# Substitutions in a nanobody against a DUF86 domain-containing protein

The target is a DUF86 domain-containing protein from Planctomycetota.

Target sequence: MRRDPDRDDGAYLWDMLRHAEELVRIAGSRTIEDLKSDRIFRLAVERLIEIIGEASRSVGDETRRRHANIQWRAIEAQRHVLAHEYGDIDVHKIWRVVTTHVPELIEQLRPIVPDPPPDPLPEE

Starting nanobody, numbered sequentially along the chain: QVQLVESGGGLVQAGGSLRLSCAASGRTFRINVMGWFRQAPGKEREFVAAIRLVLGNTYYADSVKGRFTISRDNAKNTVYLQMNSLKPEDTAVYYCAAKRPANKDFSEENFDYWGQGTQVTVSS

Structure prediction before any mutation:
Amino acid sequence: MRRDPDRDDGAYLWDMLRHAEELVRIAGSRTIEDLKSDRIFRLAVERLIEIIGEASRSVGDETRRRHANIQWRAIEAQRHVLAHEYGDIDVHKIWRVVTTHVPELIEQLRPIVPDPPPDPLPEE
Amino acid sequence: QVQLVESGGGLVQAGGSLRLSCAASGRTFRINVMGWFRQAPGKEREFVAAIRLVLGNTYYADSVKGRFTISRDNAKNTVYLQMNSLKPEDTAVYYCAAKRPANKDFSEENFDYWGQGTQVTVSS
């Protein structure tokens, strides 16, 4: 389906920001041990990372070039950690996304999202 | 529009402590940095401290390092300035300020939003 690039990119940027901020909020003061032992928390983290990556993939090339400081390809690739790797190494990679990469993404998105927010995009 | 409201100022003896608070309200979704400036009578307003709201990094003017601590409570959109070992030279109006980009340029021109100020008086 063909997107409306002007409206859709703003909505995708907001979608990324909202889910990134939710991820940081639910992580709160939790630790990597919570990621290992709390299945509900782990599933929520994994789904939020996937949603952020899906929205990132939908942002158009012109917007990506305008905001090249954002690591668009790395954000899209984060979901690969979810699909193929388990164990202590995989958990540490997920935790770095939660504690470092997503917070940095939030700072990069906040100045550039449209104001007012566009209408939410339909679910796929 | 972001509104900043300071509280916690007052009169304190040299060597004492005070804690300032600054609550942010309104459209806070765009701000990445909050901080404090101060202005003594007849002097220019000077940077005191800043904090990155998402990542938590803190920055201090040399004159306050080791004595002042900036912190945040993101759930309340509030930052705090804990001022210990106060000196008469710390007497000033303290202003809360906020800016959108997360960069390390703490020139007052780069802060988009300002509070009304709160008086701190340190007596001998």
């Amino acid at each position: 389906m063909r997107r409306d690039p002007d409206r859709d990119d703003g909505a995708y940027l907001w979608d990324m920001l909202r889910h990134a901020e939710e991820l940081v909020r639910i992580a709160g003061s939790r630790t990597i041990e919570d990621l290992k032992s709390d299945r509900i928390f782990r599933l929520a983290v994994e789904r939020l990372i996937e949603i952020i990556g899906e929205a990132s993939r939908s942002v158009g090339d012109e917007t990506r070039r305008r905001h090249a400081n954002i690591q668009w390809r790395a954000i899209e690739a984060q979901r690969h950690v979810l699909a193929h790797e388990y164990g202590d190494i995989d958990v540490h990679k997920i935790w770095r996304v939660v504690t470092t990469h997503v917070p940095e993404l939030i700072e990069q998105l906040r100045p550039i999202v449209p104001d007012p927010p566009p209408d939410p995009l339909p679910e796929e | 529009q972001v509104q900043l409201v300071e509280s916690g100022g007052g009169l304190v003896q040299a060597g004492g402590s005070l804690r300032l608070s600054c609550a942010a309200s309104g459209r806070t979704f765009r701000i990445n940095v909050m901080g404090w400036f101060r202005q003594a009578p007849g002097k220019e307003r000077e940077f005191v401290a800043a904090i990155r709201l998402v990542l938590g990094n803190t920055y201090y003017a040399d004159s306050v390092k080791g004595r002042f601590t900036i912190s945040r409570d993101n759930a309340k959109n509030t930052v705090y300035l804990q001022m210990n070992s106060l000196k008469p030279e710390d007497t000033a109006v303290y202003y809360c300020a906020a800016k959108r980009p997360a960069n390390k340029d703490f020139s007052e021109e780069n802060f988009d939003y300002w509070g009304q100020g709160t008086q701190v008086t340190v007596s001998s």

Every structure and outcome here comes from computational prediction, not measurement.

## Trial 1

Q: Binder R30 hydrogen-bonds to the backbone of target P111 and V113, and binder L55 rests against target P103. Is the R30K, L55M variant predicted to be a poorer binder than the starting design?

A: Yes, a poorer binder, with no reliable placement on the target. Lysine may fail to reproduce arginine's hydrogen bonds, but either substitution could be responsible.

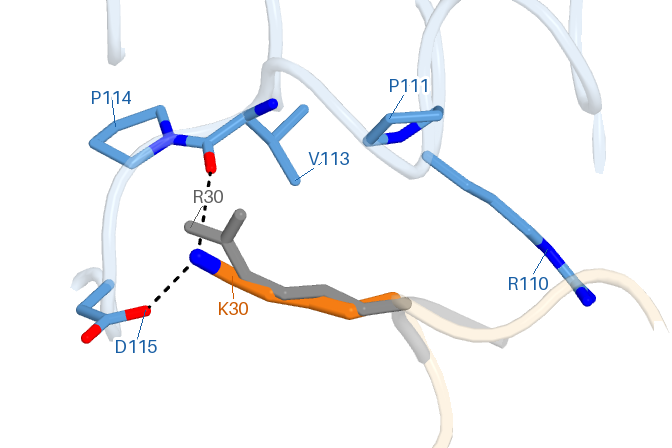
R30K near target P111, V113 and D115, with the old side chain gray, the new one orange and target residues blue. Dashes in these pictures mark polar contacts in a single prediction; the text goes by what most predictions agree on, which may be fewer bonds.

## Trial 2

Q: Binder F29, in CDR1, lies against target W14, V113 and D115. Would the F29Y variant be expected to bind better or worse than the starting design?

A: Better, and it becomes the working design. Y29 contacts target W14, D115 and P117 and hydrogen-bonds to D115. Binder R30 gains packing with target R110 and D115 and a salt bridge to D115, while losing its bond to V113. Tyrosine probably helps by keeping the aromatic ring and adding a hydrogen-bond donor.

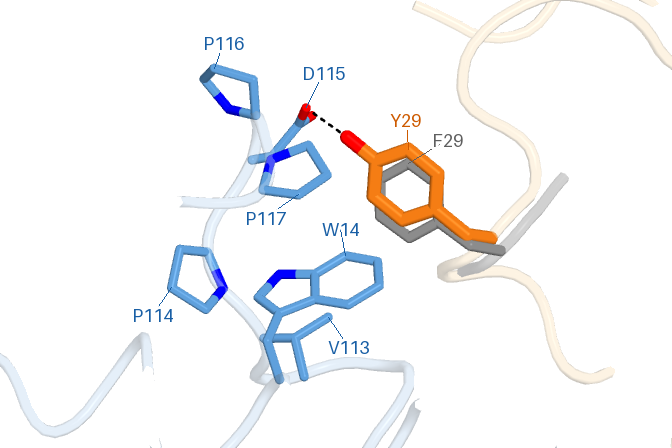
F29Y beside target W14, D115 and P117.

## Trial 3

Q: In the working design, binder L55 in CDR2 touches target P103 and E107. Which label fits the prediction for L55I: beneficial, detrimental or neutral?

A: Beneficial, and L55I is carried forward. I55 touches the same residues, so the contacts do not explain the gain.

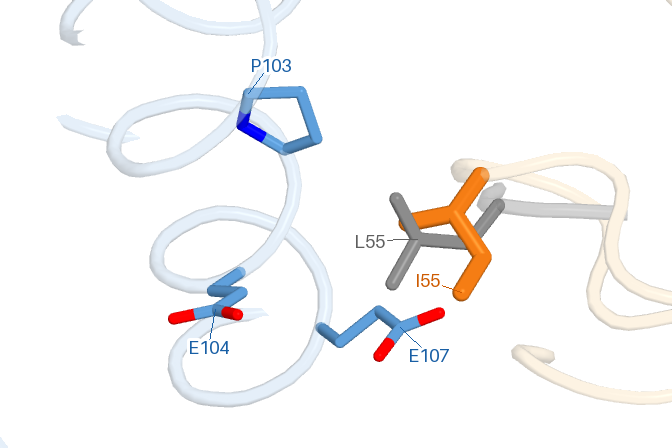
L55I beside target P103, E104 and E107.

## Trial 4

Q: Binder R100, in CDR3, only grazes target P111. In predicted binding, is R100E an improvement or a regression over the working design?

A: Neither; it performs on par and is not kept. E100 is just as peripheral, which may be why reversing the charge matters little.

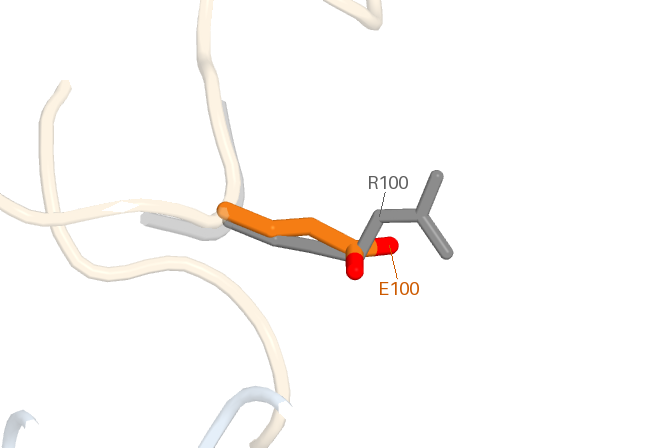
R100E, with no target residue close enough to draw.

## Trial 5

Q: In CDR2, binder R52 forms a salt bridge with target E107, and binder L53 brushes target R110. Briefly: R52N with L53F, and predicted binding?

A: The pair impairs it severely, and no dependable bound arrangement emerges. Losing the charge that pairs with target E107 is a plausible cause, though this trial cannot separate the substitutions.

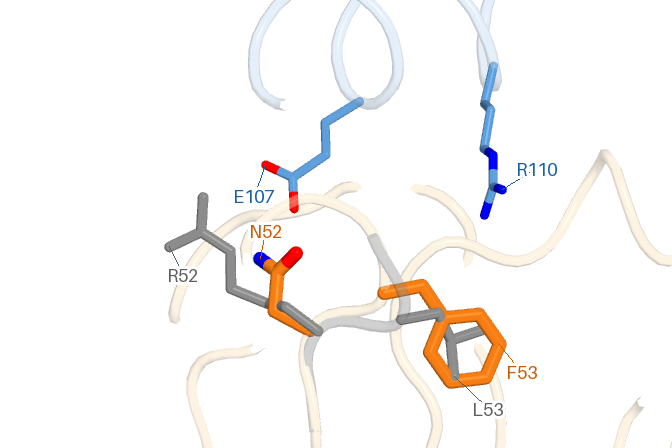
R52N and L53F laid onto the earlier design's pose, near target E107 and R110.

## Trial 6

Q: Binder N32, in CDR1, hydrogen-bonds to the backbone of target E107 and nestles against E107 and R110. Does N32S strengthen or weaken the modelled complex?

A: It weakens it greatly. S32 makes only glancing contact with target E107, R110 and P111. Serine is polar, but probably too short to supply asparagine's hydrogen bond and packing.

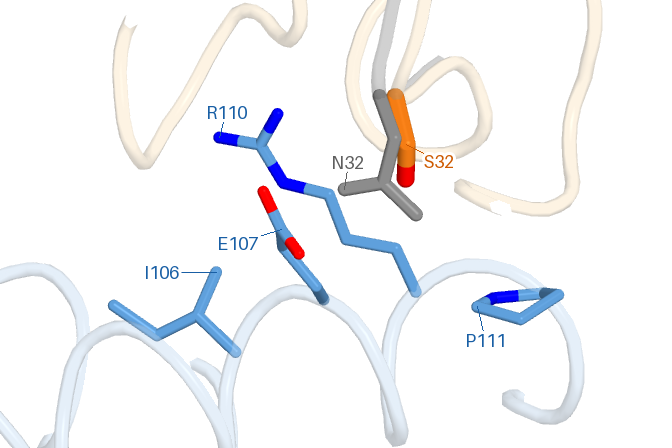
N32S near target E107, R110 and P111.

## Trial 7

Q: Binder R52 pairs with the acidic target residue E107. Is the R52S variant predicted to be a poorer binder than the working design?

A: Yes, a far poorer one, whose position on the target is uncertain. A small, uncharged serine cannot form the salt bridge, which suggests that this interaction anchors CDR2.

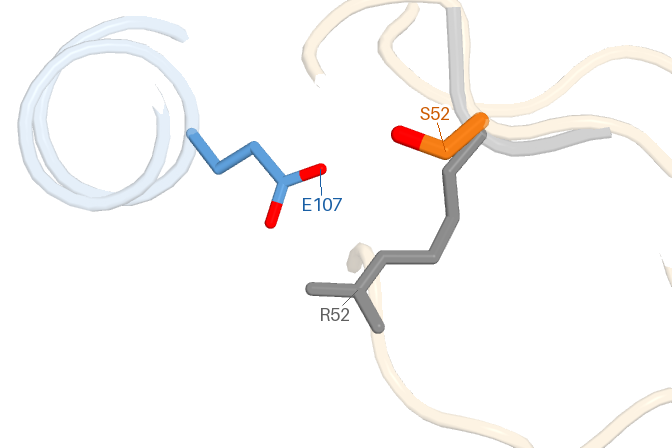
R52S laid onto the earlier design's pose, near target E107.

## Trial 8

Q: Binder Y29 contacts target W14, D115 and P117, while binder L53 skims target R110. Would the Y29L, L53Q variant be expected to bind better or worse than the working design?

A: Much worse, with no trustworthy binding geometry. Leucine lacks tyrosine's ring and hydroxyl, which may matter, but L53Q could also contribute.

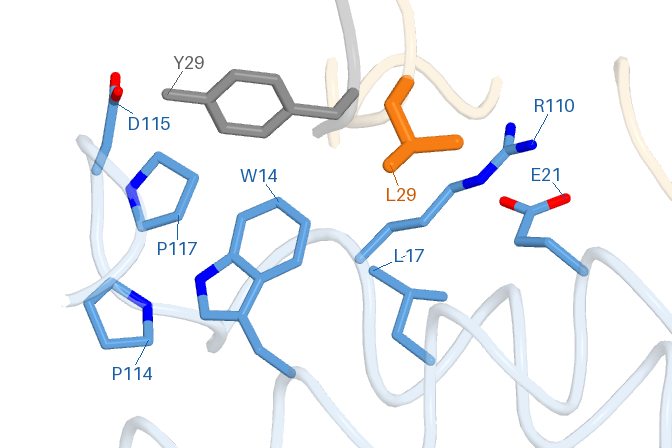
Y29L near target W14, D115 and P117.

## Trial 9

Q: Binder Y29 hydrogen-bonds to target D115, and binder N32 to the backbone of target E107. Is Y29M with N32Q predicted to be beneficial, detrimental or neutral?

A: Strongly detrimental; the nanobody cannot be placed reliably. Methionine gives up the ring and hydroxyl, and glutamine's longer reach may misplace the amide. Their separate effects are unknown.

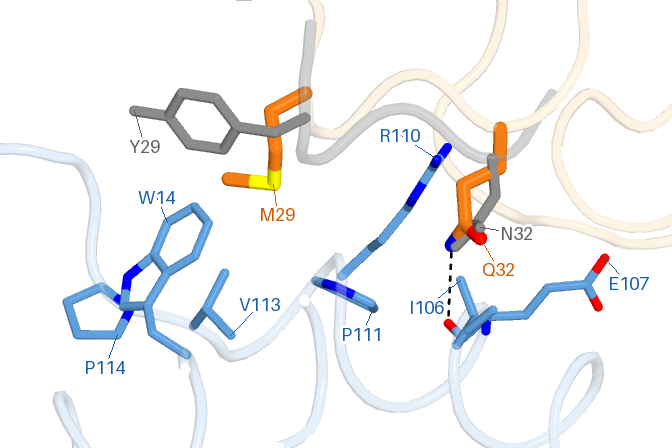
Y29M and N32Q near target W14, E107 and R110.

## Trial 10

Q: Binder Y29 sits against target W14 and P117 and bonds to D115. In predicted binding, is the reversion Y29F an improvement or a regression over the working design?

A: A large regression. F29 touches target W14, V113 and D115 without the hydrogen bond, and binder R30 loses its salt bridge to target D115. This mirrors trial 2 and suggests that the hydroxyl helps organize the contacts around that aspartate.

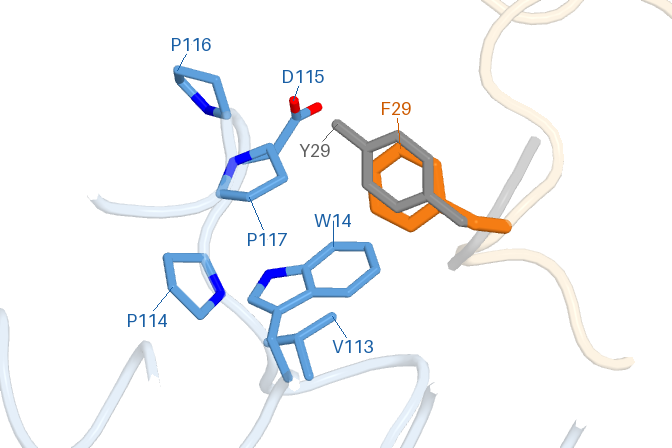
Y29F beside target W14, V113 and D115.

## Trial 11

Q: Binder R30 contacts target R110, bonds to the P111 backbone and forms a salt bridge with D115. Binder V54, in CDR2, fits against target P103, I106, E107 and R110. What does R30K with V54L do to predicted binding?

A: It impairs it sharply. K30 keeps the salt bridge but moves its backbone bond to target V113, and neither new residue packs against target R110. Charge alone may be insufficient at position 30, or leucine may fit less well than the compact valine.

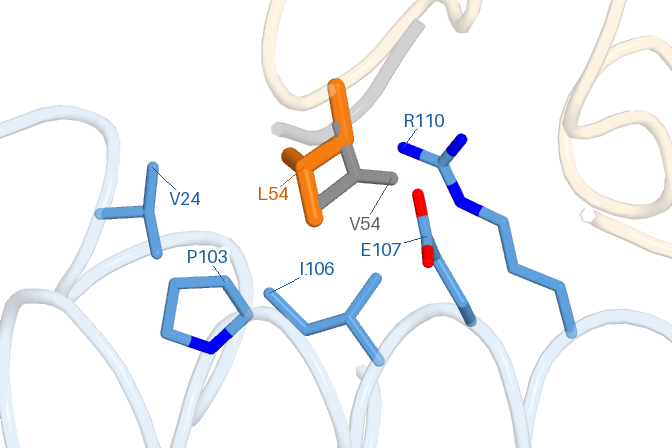
V54L beside target P103, I106, E107 and R110.

## Trial 12

Q: Binder R27 and R30 both form salt bridges with target D115, and R27 also touches target P116. Does R27Y with R30M strengthen or weaken the modelled complex?

A: It weakens it greatly. Y27 and M30 both rest against target D115, but the salt bridges and the bond to the target P111 backbone are gone. Neutral packing seems a poor replacement for these polar contacts, though neither substitution is isolated here.

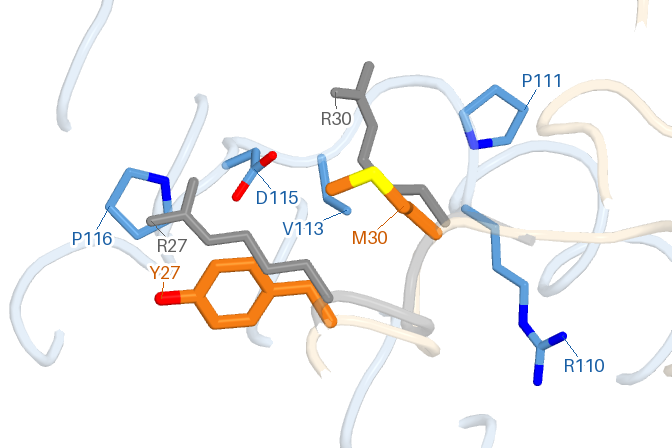
R27Y and R30M near target P111, D115 and P116.

## Trial 13

Q: Binder R27, in CDR1, reaches target D115 and P116. Is the R27I variant predicted to be a poorer binder than the working design?

A: Yes, a poorer binder. I27 makes no consistent contact with the target, probably because it lacks arginine's length and charge.

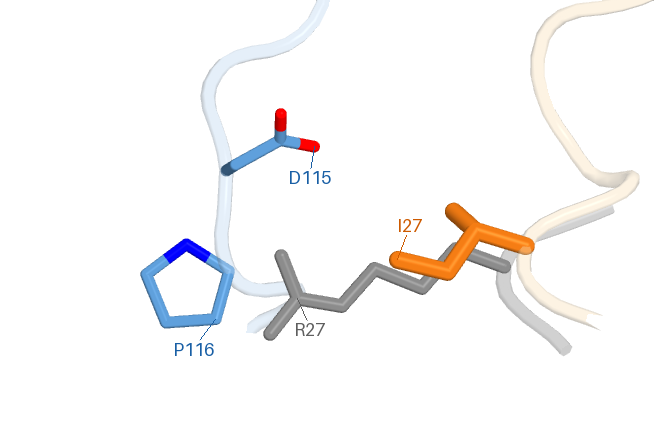
R27I near target D115 and P116.

## Trial 14

Q: Binder L53 has only marginal contact with target R110. Would the L53Y variant be expected to bind better or worse than the working design?

A: Much worse. Y53 is equally marginal, so the contacts do not explain the loss. The bulkier ring might disturb the shape of CDR2.

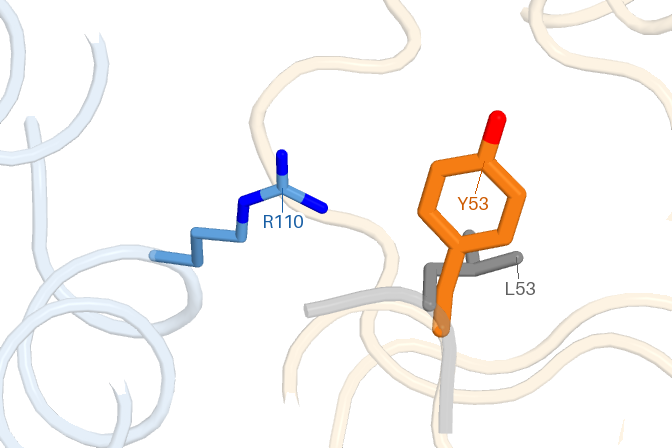
L53Y near target R110.

## Trial 15

Q: Binder N32 lies against target E107 and R110, bonding to the E107 backbone. Which label fits the prediction for N32L: beneficial, detrimental or neutral?

A: Highly detrimental, leaving no convincing bound arrangement. Leucine is close to asparagine in size, but its side chain cannot hydrogen-bond. Together with N32S, this suggests that the site needs both reach and polarity.

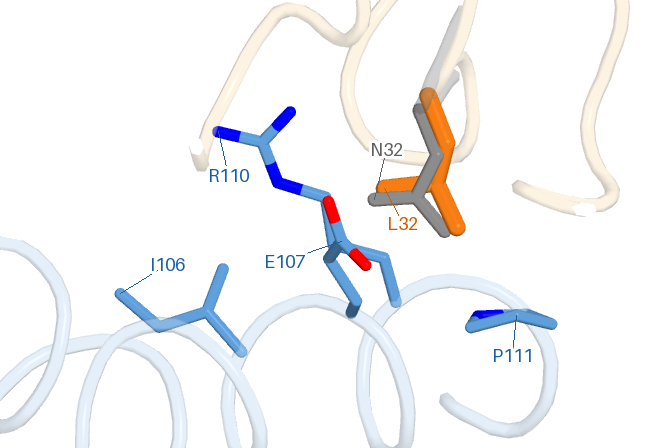
N32L near target I106, E107 and R110.

## Trial 16

Q: Binder R52 supplies the salt bridge to target E107. In predicted binding, is R52N alone an improvement or a regression over the working design?

A: A large regression, with no reliable placement. R52N is therefore enough to cause a loss like that of trial 5. As with serine, a shorter, neutral side chain apparently cannot replace arginine.

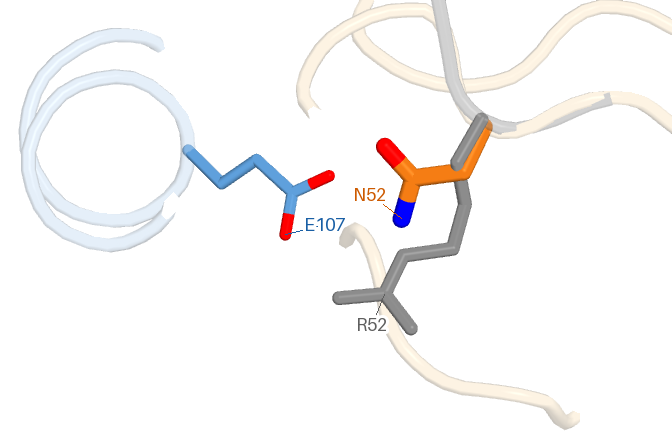
R52N laid onto the earlier design's pose, near target E107.

## Trial 17

Q: In CDR3, binder R100 grazes target P111, and binder K104 has no lasting target contact. Briefly: R100E with K104E, and predicted binding?

A: The pair improves it, and both are kept. E100 and E104 remain peripheral, while binder Y29 gains contact with target V113 and binder R30 loses packing against target R110 and D115. Since R100E alone is neutral, K104E appears to matter, by itself or in combination. Direct contacts do not explain the gain; altered loop shape or charge distribution might.

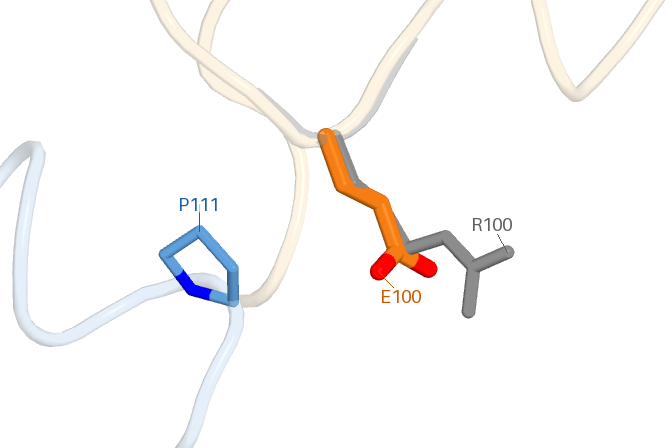
R100E near target P111.

## What the predictions favor

The best design carries F29Y, L55I, R100E and K104E. It is predicted to bind far better than the starting nanobody, with a confidently modelled interface.

Final sequence: QVQLVESGGGLVQAGGSLRLSCAASGRTYRINVMGWFRQAPGKEREFVAAIRLVIGNTYYADSVKGRFTISRDNAKNTVYLQMNSLKPEDTAVYYCAAKEPANEDFSEENFDYWGQGTQVTVSS

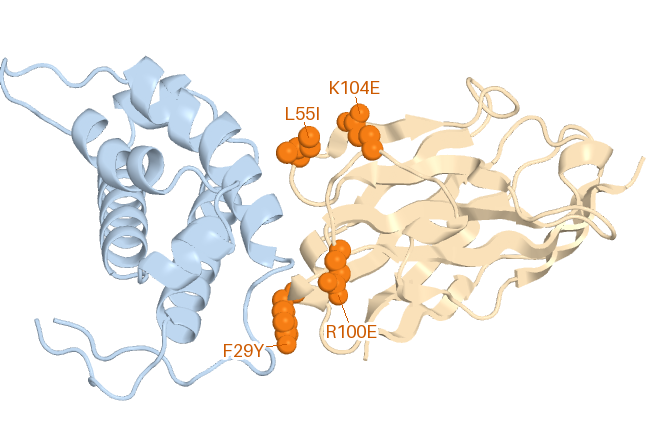
The final complex, with the target pale blue, the binder pale orange and the side chains changed from the start as orange spheres.

Along the target's loop from P111 to P117, the predictions favor three binder side chains. These are arginine at 27 to pair with target D115, tyrosine at 29 to pack against target W14 and bond to D115, and arginine at 30 to bond to the target backbone, although position 30 is only varied alongside other substitutions.

Along the target's helix from P103 to R110, they favor binder N32 for its bond to the target E107 backbone and binder R52 for its salt bridge to the same residue. The binder I31 backbone bonds to target R110, and binder V54 and A102 add compact nonpolar packing. Isoleucine is preferred to leucine at binder position 55, and the glutamate pair at 100 and 104 is favored for unclear reasons.

The predictions argue against removing the charge at binder positions 27 or 52, dropping the hydroxyl at 29, shortening residue 32 or making it nonpolar, and placing tyrosine at 53, even though that position scarcely meets the target.